# Tuning a minibinder against a SleB domain protein

The target is a cell wall hydrolase SleB domain-containing protein from Alphaproteobacteria, possibly just one domain of it. The site is a largely nonpolar helical surface with flanking loops, which the 91-residue binder meets mainly through its second and third helices.

Target sequence: MIQFAAQSETTGEVAPLLRPVTCRELIVYARAVDYFGRGQSAETLQALAWVLLNRRRSVGDESAYARPMPGYLGEYDQVDAHLARGLGAMAQALSPGATDPTCGSTRFHHHHECPGWAAHMQLQAIAGSYLFYSQKF

Starting binder: SNDTEAQKREKTKRAVKELKKFLKKNFGITADPETTLKLKMIAREVIEDGLSRDPVIVLVNYLLGRKLGLSADQVKALADAVLEVVRRVNQ

Backbone model:
């Protein structure tokens, strides 16, 4: 699938979050970014951080990717390079002036997968092994 | 850099020790175990990736701001302390 990053009118600016990110949410998202981003570039980790935050801004799908994968929730946290990679990506995405490389995407999948929902959404970006989608207008 | 995992852990331990001193001296806060763990997360991340100031402010704000009741200025001061302490342990 060739990249279809539509020429967006957005400058990468994002809507305000519906509610502040909590400490627990930050850690959960960081672990999700690390989990999906294993073997991926820093660029791909940025895209993953953004899609999770964009889903959080969307009340309809907020929990889907933040829902516990069994291995990334809980109390097994070690402060190591894996957690650090995820925290770094999240912190950069939450920084003032950060730009969204996924153009507002709220869903993603590995390029080996063919989920039914992808047919109903707009492909916005490709980063590493992943395809990123937003709602069609 | 090419620090080993053991070197990064040692630098993180030293950084956390200094940051606990900073909290006590400047904010009158004695770090409990949860605060210590969060300082460790922040310090390790800066050691690992060399974050600039704004991402460090984000980490301090989201991991510690509410728990410690920090003002915006205190969050910035702690973030600056993190950057300075990490710079020193890297020398």
């Amino acid at each position: 699938m060739i990249q279809f990053a539509a020429q967006s009118e957005t400058t990468g600016e994002v809507a305000p979050l519906l509610r502040p990110v909590t400490c627990r949410e930050l850690i959960v998202y960081a672990r999700a970014v690390d989990y999906f981003g294993r073997g991926q570039s820093a660029e791909t980790l940025q895209a993953l951080a953004w899609v999770l935050l964009n889903r959080r801004r969307s009340v309809g799908d907020e929990s889907a990717y933040a829902r516990p994968m069994p291995g990334y929730l809980g109390e097994y946290d070690q402060v190591d390079a894996h957690l650090a990679r995820g925290l770094g990506a999240m912190a950069q995405a939450l920084s003032p002036g950060a730009t969204d490389p996924t153009c507002g995407s709220t869903r993603f999948h590995h390029h080996h997968e063919c989920p039914g929902w992808a047919a109903h959404m707009q492909l916005q970006a490709i980063a590493g092994s992943y395809l990123f989608y937003s709602q069609k207008f | 850099s090419n620090d080993t995992e053991a070197q990064k852990r040692e630098k993180t331990k030293r950084a956390v020790k200094e940051l606990k001193k900073f909290l006590k001296k400047n904010f009158g806060i004695t770090a409990d175990p949860e605060t210590t763990l969060k300082l460790k997360m922040i310090a390790r991340e800066v050691i690992e990736d060399g974050l600039s100031r704004d991402p460090v402010i984000v980490l301090v704000n989201y991991l510690l701001g509410r728990k410690l009741g920090l003002s915006a200025d205190q969050v910035k001061a702690l973030a600056d302390a993190v950057l300075e302490v990490v710079r020193r342990v890297n020398q």

All structures and outcomes here are computed predictions, plausible but not verified by experiment. Each variant is built from the current lead, initially the starting binder, and compared with it. Every swap is in the binder.

## Lys38→Tyr, Glu45→Leu and Pro55→Arg

This variant is predicted to be very harmful, with no reliable docking. In helix 2, Lys38 grazes target Cys23, while Glu45 lies against target Ala84 and hydrogen-bonds to the Gly88 backbone, which leucine's side chain cannot do. Arginine may also crowd target Ala91 and Gln92, where helix 3's Pro55 sits.

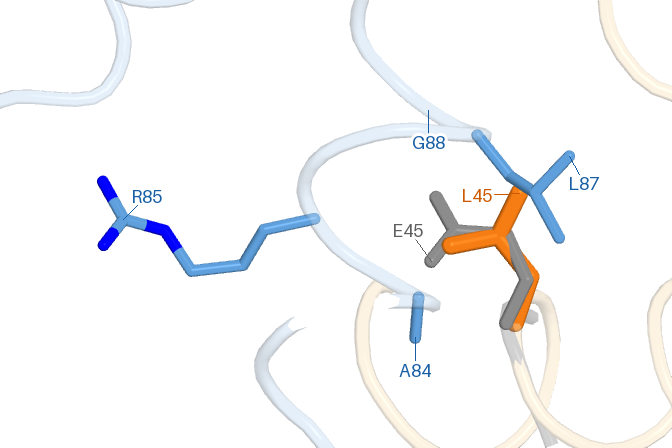
Glu45→Leu near target Ala84, Leu87 and Gly88, with the old side chain gray, the new one orange and target residues blue. These views use one predicted model apiece and draw its polar contacts as dashes; some don't hold up in repeat predictions, and the text doesn't count them.

## Glu5→Met, Leu59→Val and Tyr62→Phe

These swaps are also predicted to do great harm, leaving the pose uncertain. Helix 1's Glu5 only brushes target Asp80. In helix 3, valine may fall short of Leu59's target partners, Leu87 and Ala91, and phenylalanine removes a hydroxyl from the ring resting on target Val21 and Leu94.

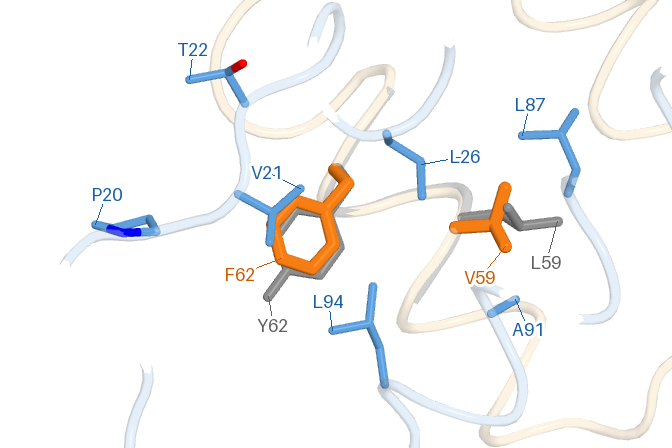
Tyr62→Phe and Leu59→Val overlaid on the lead's pose, near target Val21, Leu87, Ala91 and Leu94.

## Glu45→Tyr, Val58→Phe and Leu59→Ala

The prediction is strongly harmful, and no dependable complex emerges. Rings may be too bulky where Glu45 meets target Gly88 and Val58 meets target Ala91, Leu94 and Ser95. Alanine at 59 could meanwhile leave a gap.

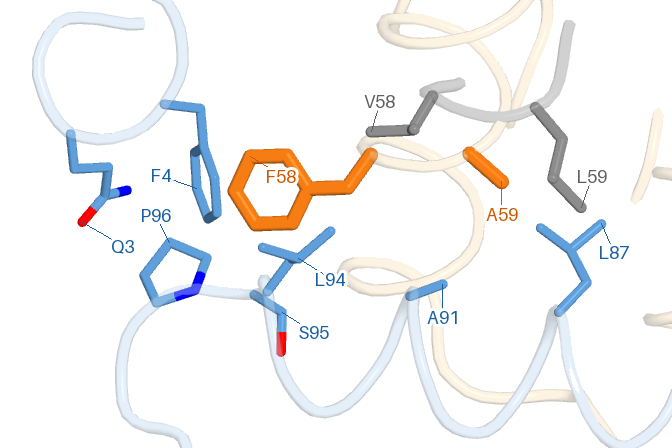
Val58→Phe and Leu59→Ala near target Leu87, Ala91, Leu94 and Ser95.

## Glu45→Asn and Tyr62→Arg

This pair is predicted to be very harmful, again without a trustworthy pose. Asparagine may not reach the target's Gly88 backbone, and arginine brings charge to the greasy target residues Val21 and Leu94.

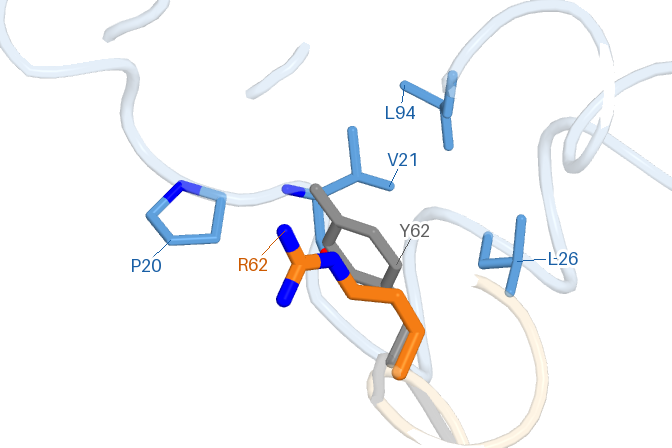
Tyr62→Arg near target Val21, Leu26 and Leu94.

## Glu5→Gln, Glu45→Asn and Val58→Lys

Severe harm is predicted, and the binder's placement is unresolved. Besides shortening residue 45 and neutralizing the peripheral Glu5, this variant puts lysine against target Ala91 and Leu94, where burying a charge would probably be costly.

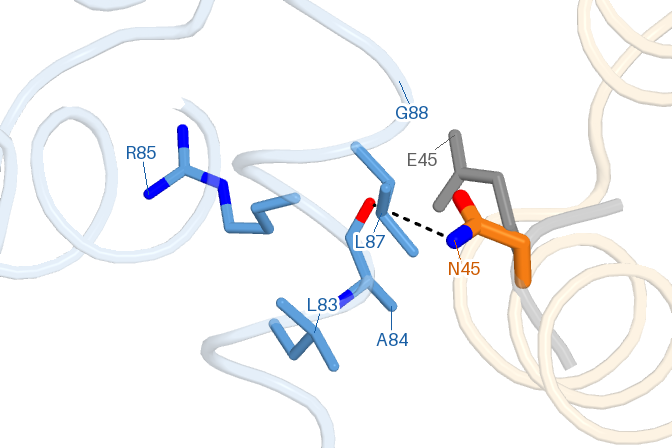
Glu45→Asn near target Ala84, Leu87 and Gly88.

## Met41→Ala and Asp54→Leu

Together these are predicted to be highly harmful, with no convincing fit. Helix 2's Met41 covers target Ile27 and Leu83, so alanine likely forfeits hydrophobic packing. Replacing Asp54, which meets target Pro96 from helix 3, could contribute too.

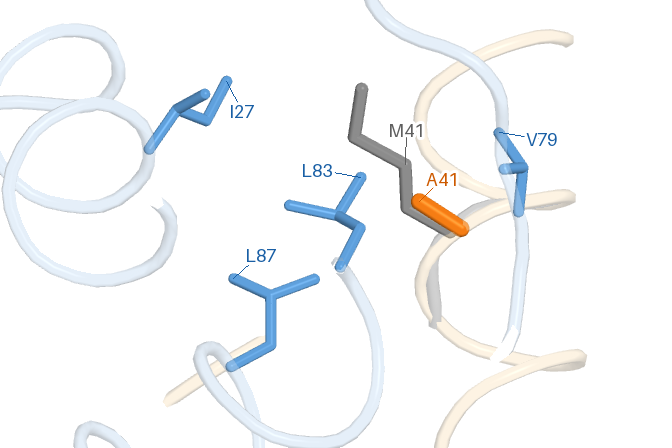
Met41→Ala overlaid on the lead's pose, near target Ile27, Val79, Leu83 and Leu87.

## Lys38→His and Asn90→Gln

This variant is predicted to be very helpful and becomes the current lead. Where lysine grazes only target Cys23, histidine also brushes Ile27 and Tyr76, and neighboring binder Leu37 now packs against that tyrosine. Residue 90, in helix 4, makes no lasting target contact in either form. Better coverage of target Tyr76 may help, but neither swap is tested alone.

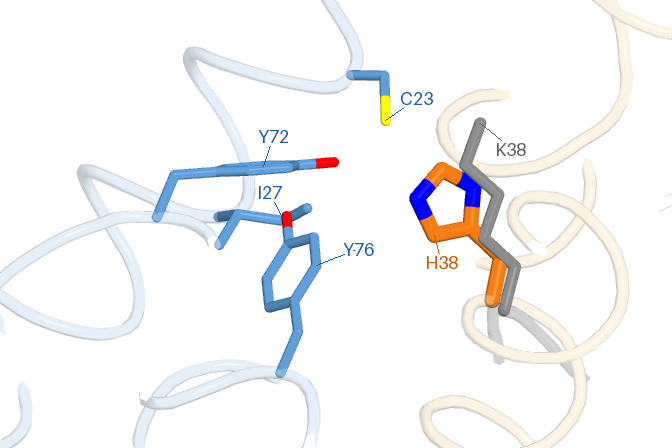
Lys38→His near target Cys23, Ile27 and Tyr76.

## Glu5→Leu, Leu37→Arg and Val58→Tyr

The trio is predicted to be very harmful, and docking becomes unreliable. Beyond the peripheral change at 5, arginine replaces the leucine resting on target Tyr76, and tyrosine may overfill valine's place on target Ala91 and Leu94.

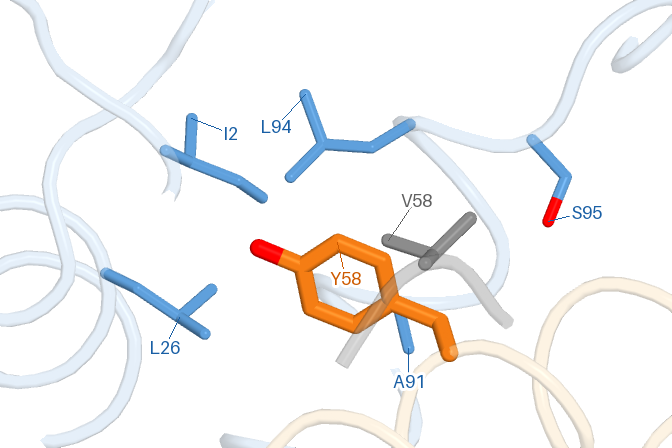
Val58→Tyr near target Ala91, Leu94 and Ser95.

## Arg9→Lys, Glu48→Met and Leu51→Ile

Though these swaps look modest, they are predicted to be strongly harmful, with no settled pose. Helix 1's Arg9 has no steady target partner, helix 2's Glu48 lies on target Ala81 and Ala84, and loop residue Leu51 skims target Gly88 and Gln92. These contacts reveal no clear cause.

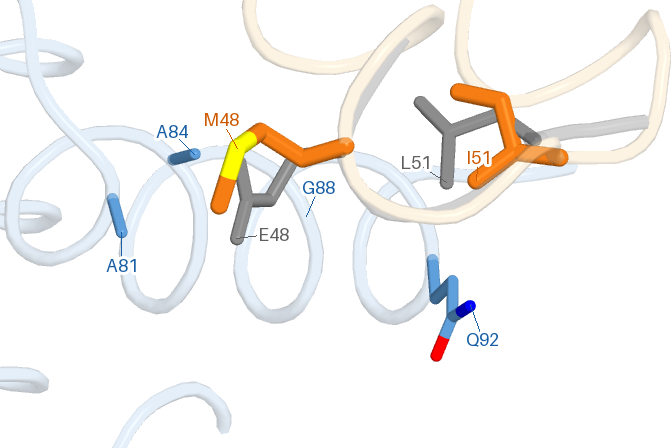
Glu48→Met and Leu51→Ile overlaid on the lead's pose, near target Ala81, Ala84, Gly88 and Gln92.

## Glu5→Met and Glu48→Asp

Great harm is predicted here too. Met5 loses glutamate's faint contact with target Asp80, and Asp48 only grazes target Ala81 and Ala84. Aspartate keeps the charge but is one carbon shorter, suggesting that reach may matter at 48.

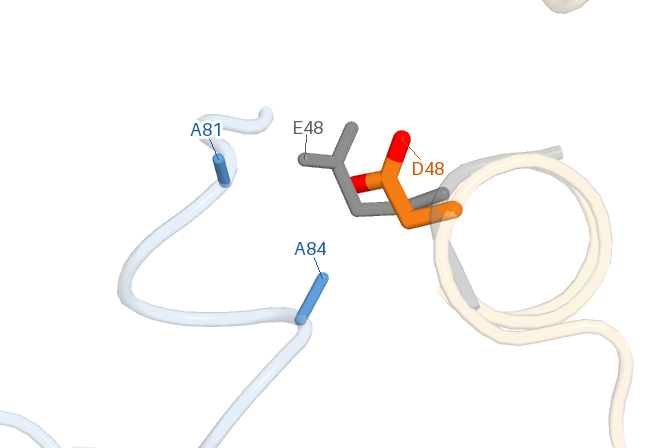
Glu48→Asp near target Ala81 and Ala84.

## Glu5→Ile, Glu45→Asp and Leu59→Ser

This combination is predicted to be very harmful and cannot be docked with confidence. Alongside another loss of Glu5, Asp45 may fall short of target Gly88, while small, polar serine seems a poor match for target Leu87 and Ala91.

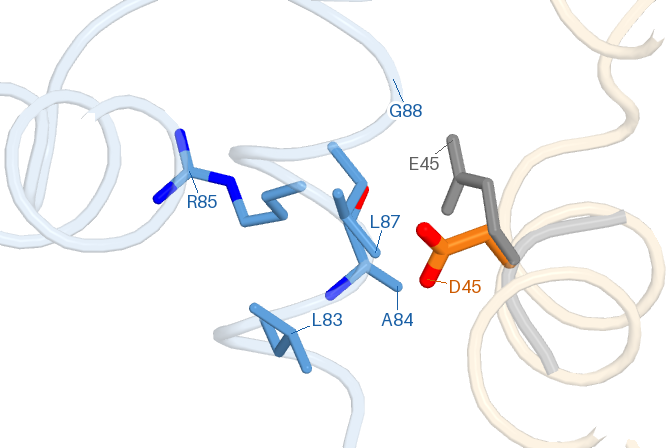
Glu45→Asp overlaid on the lead's pose, near target Ala84, Leu87 and Gly88.

## Arg9→Gln, Tyr62→Thr and Ser71→Thr

These swaps are predicted to be helpful, and all pass into the current lead. Gln9 gains a hydrogen bond to the target's Val79 backbone, a natural role for an amide. Thr62 keeps target Leu26 but gives up Val21 and Leu94, while loop residue 71 still has no steady target contact. Binder Met41 and Leu51 now pack against target Leu87 and Gln92, respectively. These gains may outweigh the lost ring.

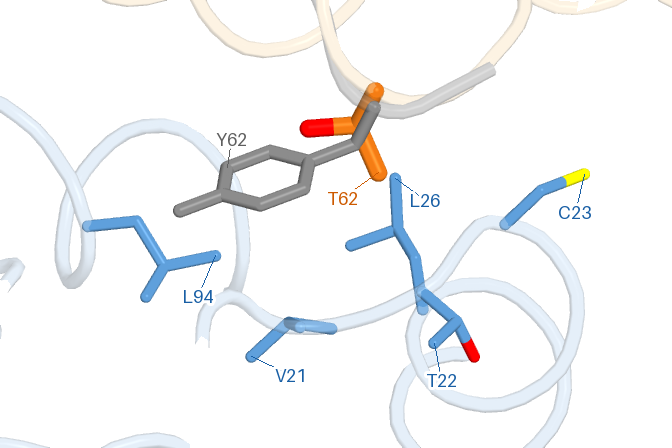
Tyr62→Thr near target Val21, Leu26 and Leu94.

## Glu45→Ala, Thr62→Val and Arg66→Asp

Another helpful step is predicted, and this variant takes over as the current lead. Val62 trades threonine's hydroxyl for a methyl and regains target Val21 alongside Leu26, plausibly suiting that nonpolar patch. Helix 3's residue 66 has no steady target partner before or after.

Ala45 only brushes target Ala84 and Leu87, so the Gly88 hydrogen bond is evidently dispensable here. Its smallness may let neighbors settle closer: binder Arg44 gains target Ala84, and Leu51 gains target Gly88. Binder Gln9 also picks up target Gln78, although Lys40 stops packing on target Val79.

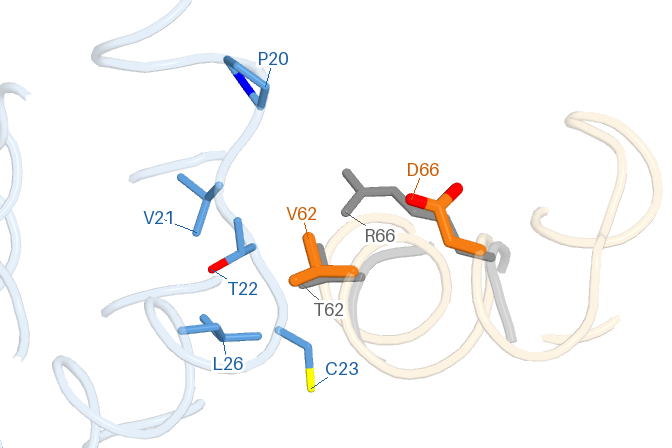
Thr62→Val and Arg66→Asp near target Val21, Cys23 and Leu26.

## Glu5→Ala, Ala45→Glu and Leu51→Phe

This variant is predicted to be very harmful. Glu45 packs against target Ala84, Leu87 and Gly88, and Phe51 keeps leucine's partners, but Ala5 loses its light target contacts. Binder Gln9 lets go of target Gln78 and Val79, and Lys40 loses a hydrogen bond to the target's Asp77 backbone. Since earlier leads carry Glu45, the loosened grip on this loop may reflect the combination.

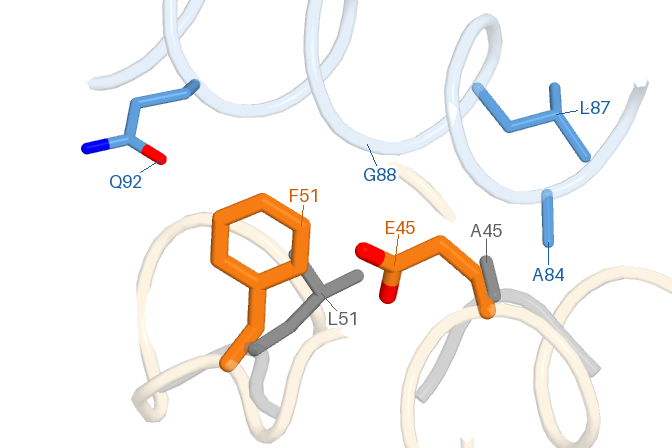
Ala45→Glu and Leu51→Phe near target Ala84, Leu87, Gly88 and Gln92.

## Asp49→Gln, Val58→Leu and Leu59→Phe

The predicted effect is strongly harmful, despite added contacts. Helix 2's Gln49 packs against target Arg85, which aspartate only skims. Leu58 keeps target Ala91 and Leu94, and Phe59 adds target Leu26 and Leu87 to Ala91. The contacts do not explain the drop, though extra bulk might strain the fit.

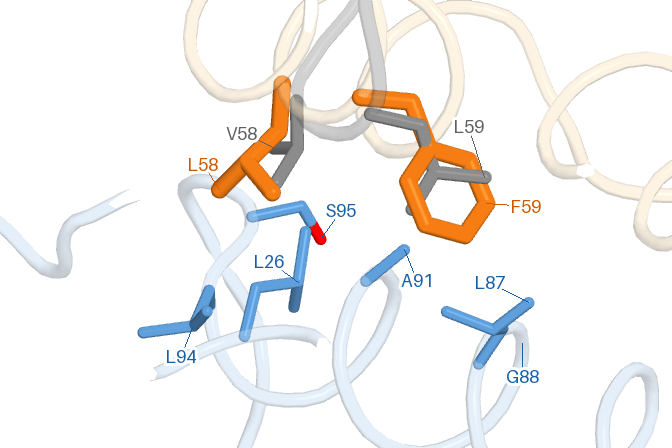
Leu59→Phe and Val58→Leu near target Leu26, Leu87, Ala91 and Leu94.

## His38→Lys and Asp49→Val

This pair is predicted to be harmless but brings no real gain, so the current lead stays. Lys38 still brushes target Cys23 but loses Ile27. Val49 skims target Ala84, Arg85 and Gly88, as aspartate does, plus Gln92. Both positions seem peripheral, and histidine is not essential in this setting.

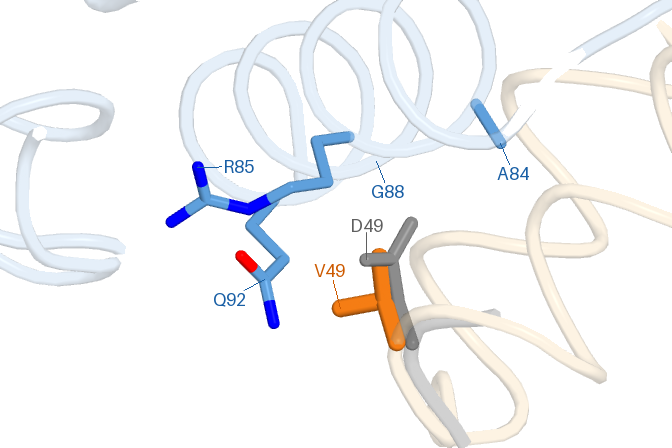
Asp49→Val near target Ala84, Arg85, Gly88 and Gln92.

## Glu5→Tyr, Gln9→Leu and Ala45→Ile

These swaps are predicted to be very harmful. Ile45 presses more firmly on target Ala84 and Leu87, but Tyr5 and Leu9 lose steady contact with the target. Backbone hydrogen bonds vanish from binder Gln9 and Arg44 to target Val79, and from binder Lys40 to target Asp77. Added nonpolar packing apparently cannot make up for them.

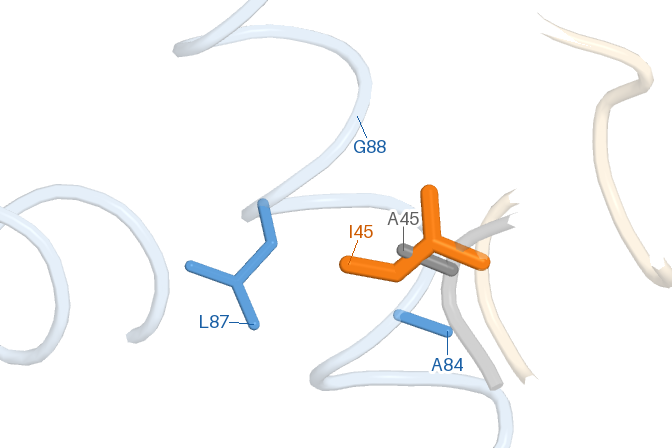
Ala45→Ile near target Ala84, Leu87 and Gly88.

## The resulting design

The best design carries Arg9→Gln, Lys38→His, Glu45→Ala, Tyr62→Val, Arg66→Asp, Ser71→Thr and Asn90→Gln. It is predicted to be far better than the start, with a confidently modelled interface.

Final binder: SNDTEAQKQEKTKRAVKELKKFLKKNFGITADPETTLHLKMIARAVIEDGLSRDPVIVLVNVLLGDKLGLTADQVKALADAVLEVVRRVQQ

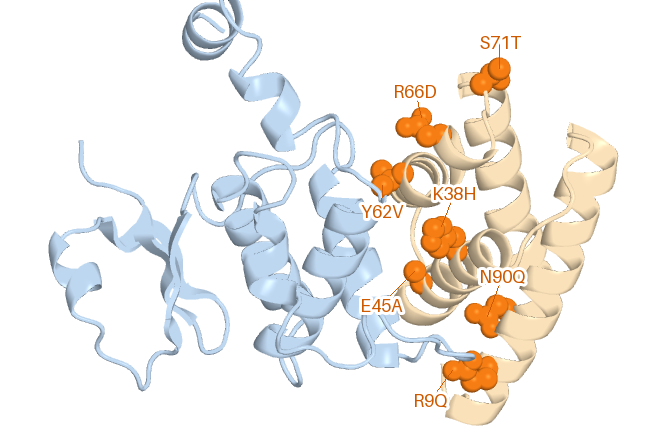
The whole final complex, with the target pale blue, the binder pale orange and side chains that differ from the start as orange spheres.

## What this target wants

The predictions favor hydrogen-bond donors facing the target's loop backbone: binder Gln9 and Arg44 for target Val79, and binder Lys40 for target Asp77. They also favor moderately sized nonpolar side chains. Binder Leu37 covers target Tyr76, Met41 spans target Ile27, Val79 and Leu87, and Val62 and Leu63 share target Leu26. Binder Pro55, Val58 and Leu59 surround target Ala91.

Along the target helix, the favored arrangement is a small alanine at binder 45, a full-length glutamate at 48 against target Ala81 and Ala84, and leucine at 51 against target Gly88 and Gln92.

The predictions argue against enlarging or charging binder 58, resizing 59, trimming 41 or 48, and trading the loop's hydrogen bonds for bulk. Every variant replacing binder Glu5 also fares badly, despite its faint contacts. Because swaps always come in groups, these preferences remain inferences.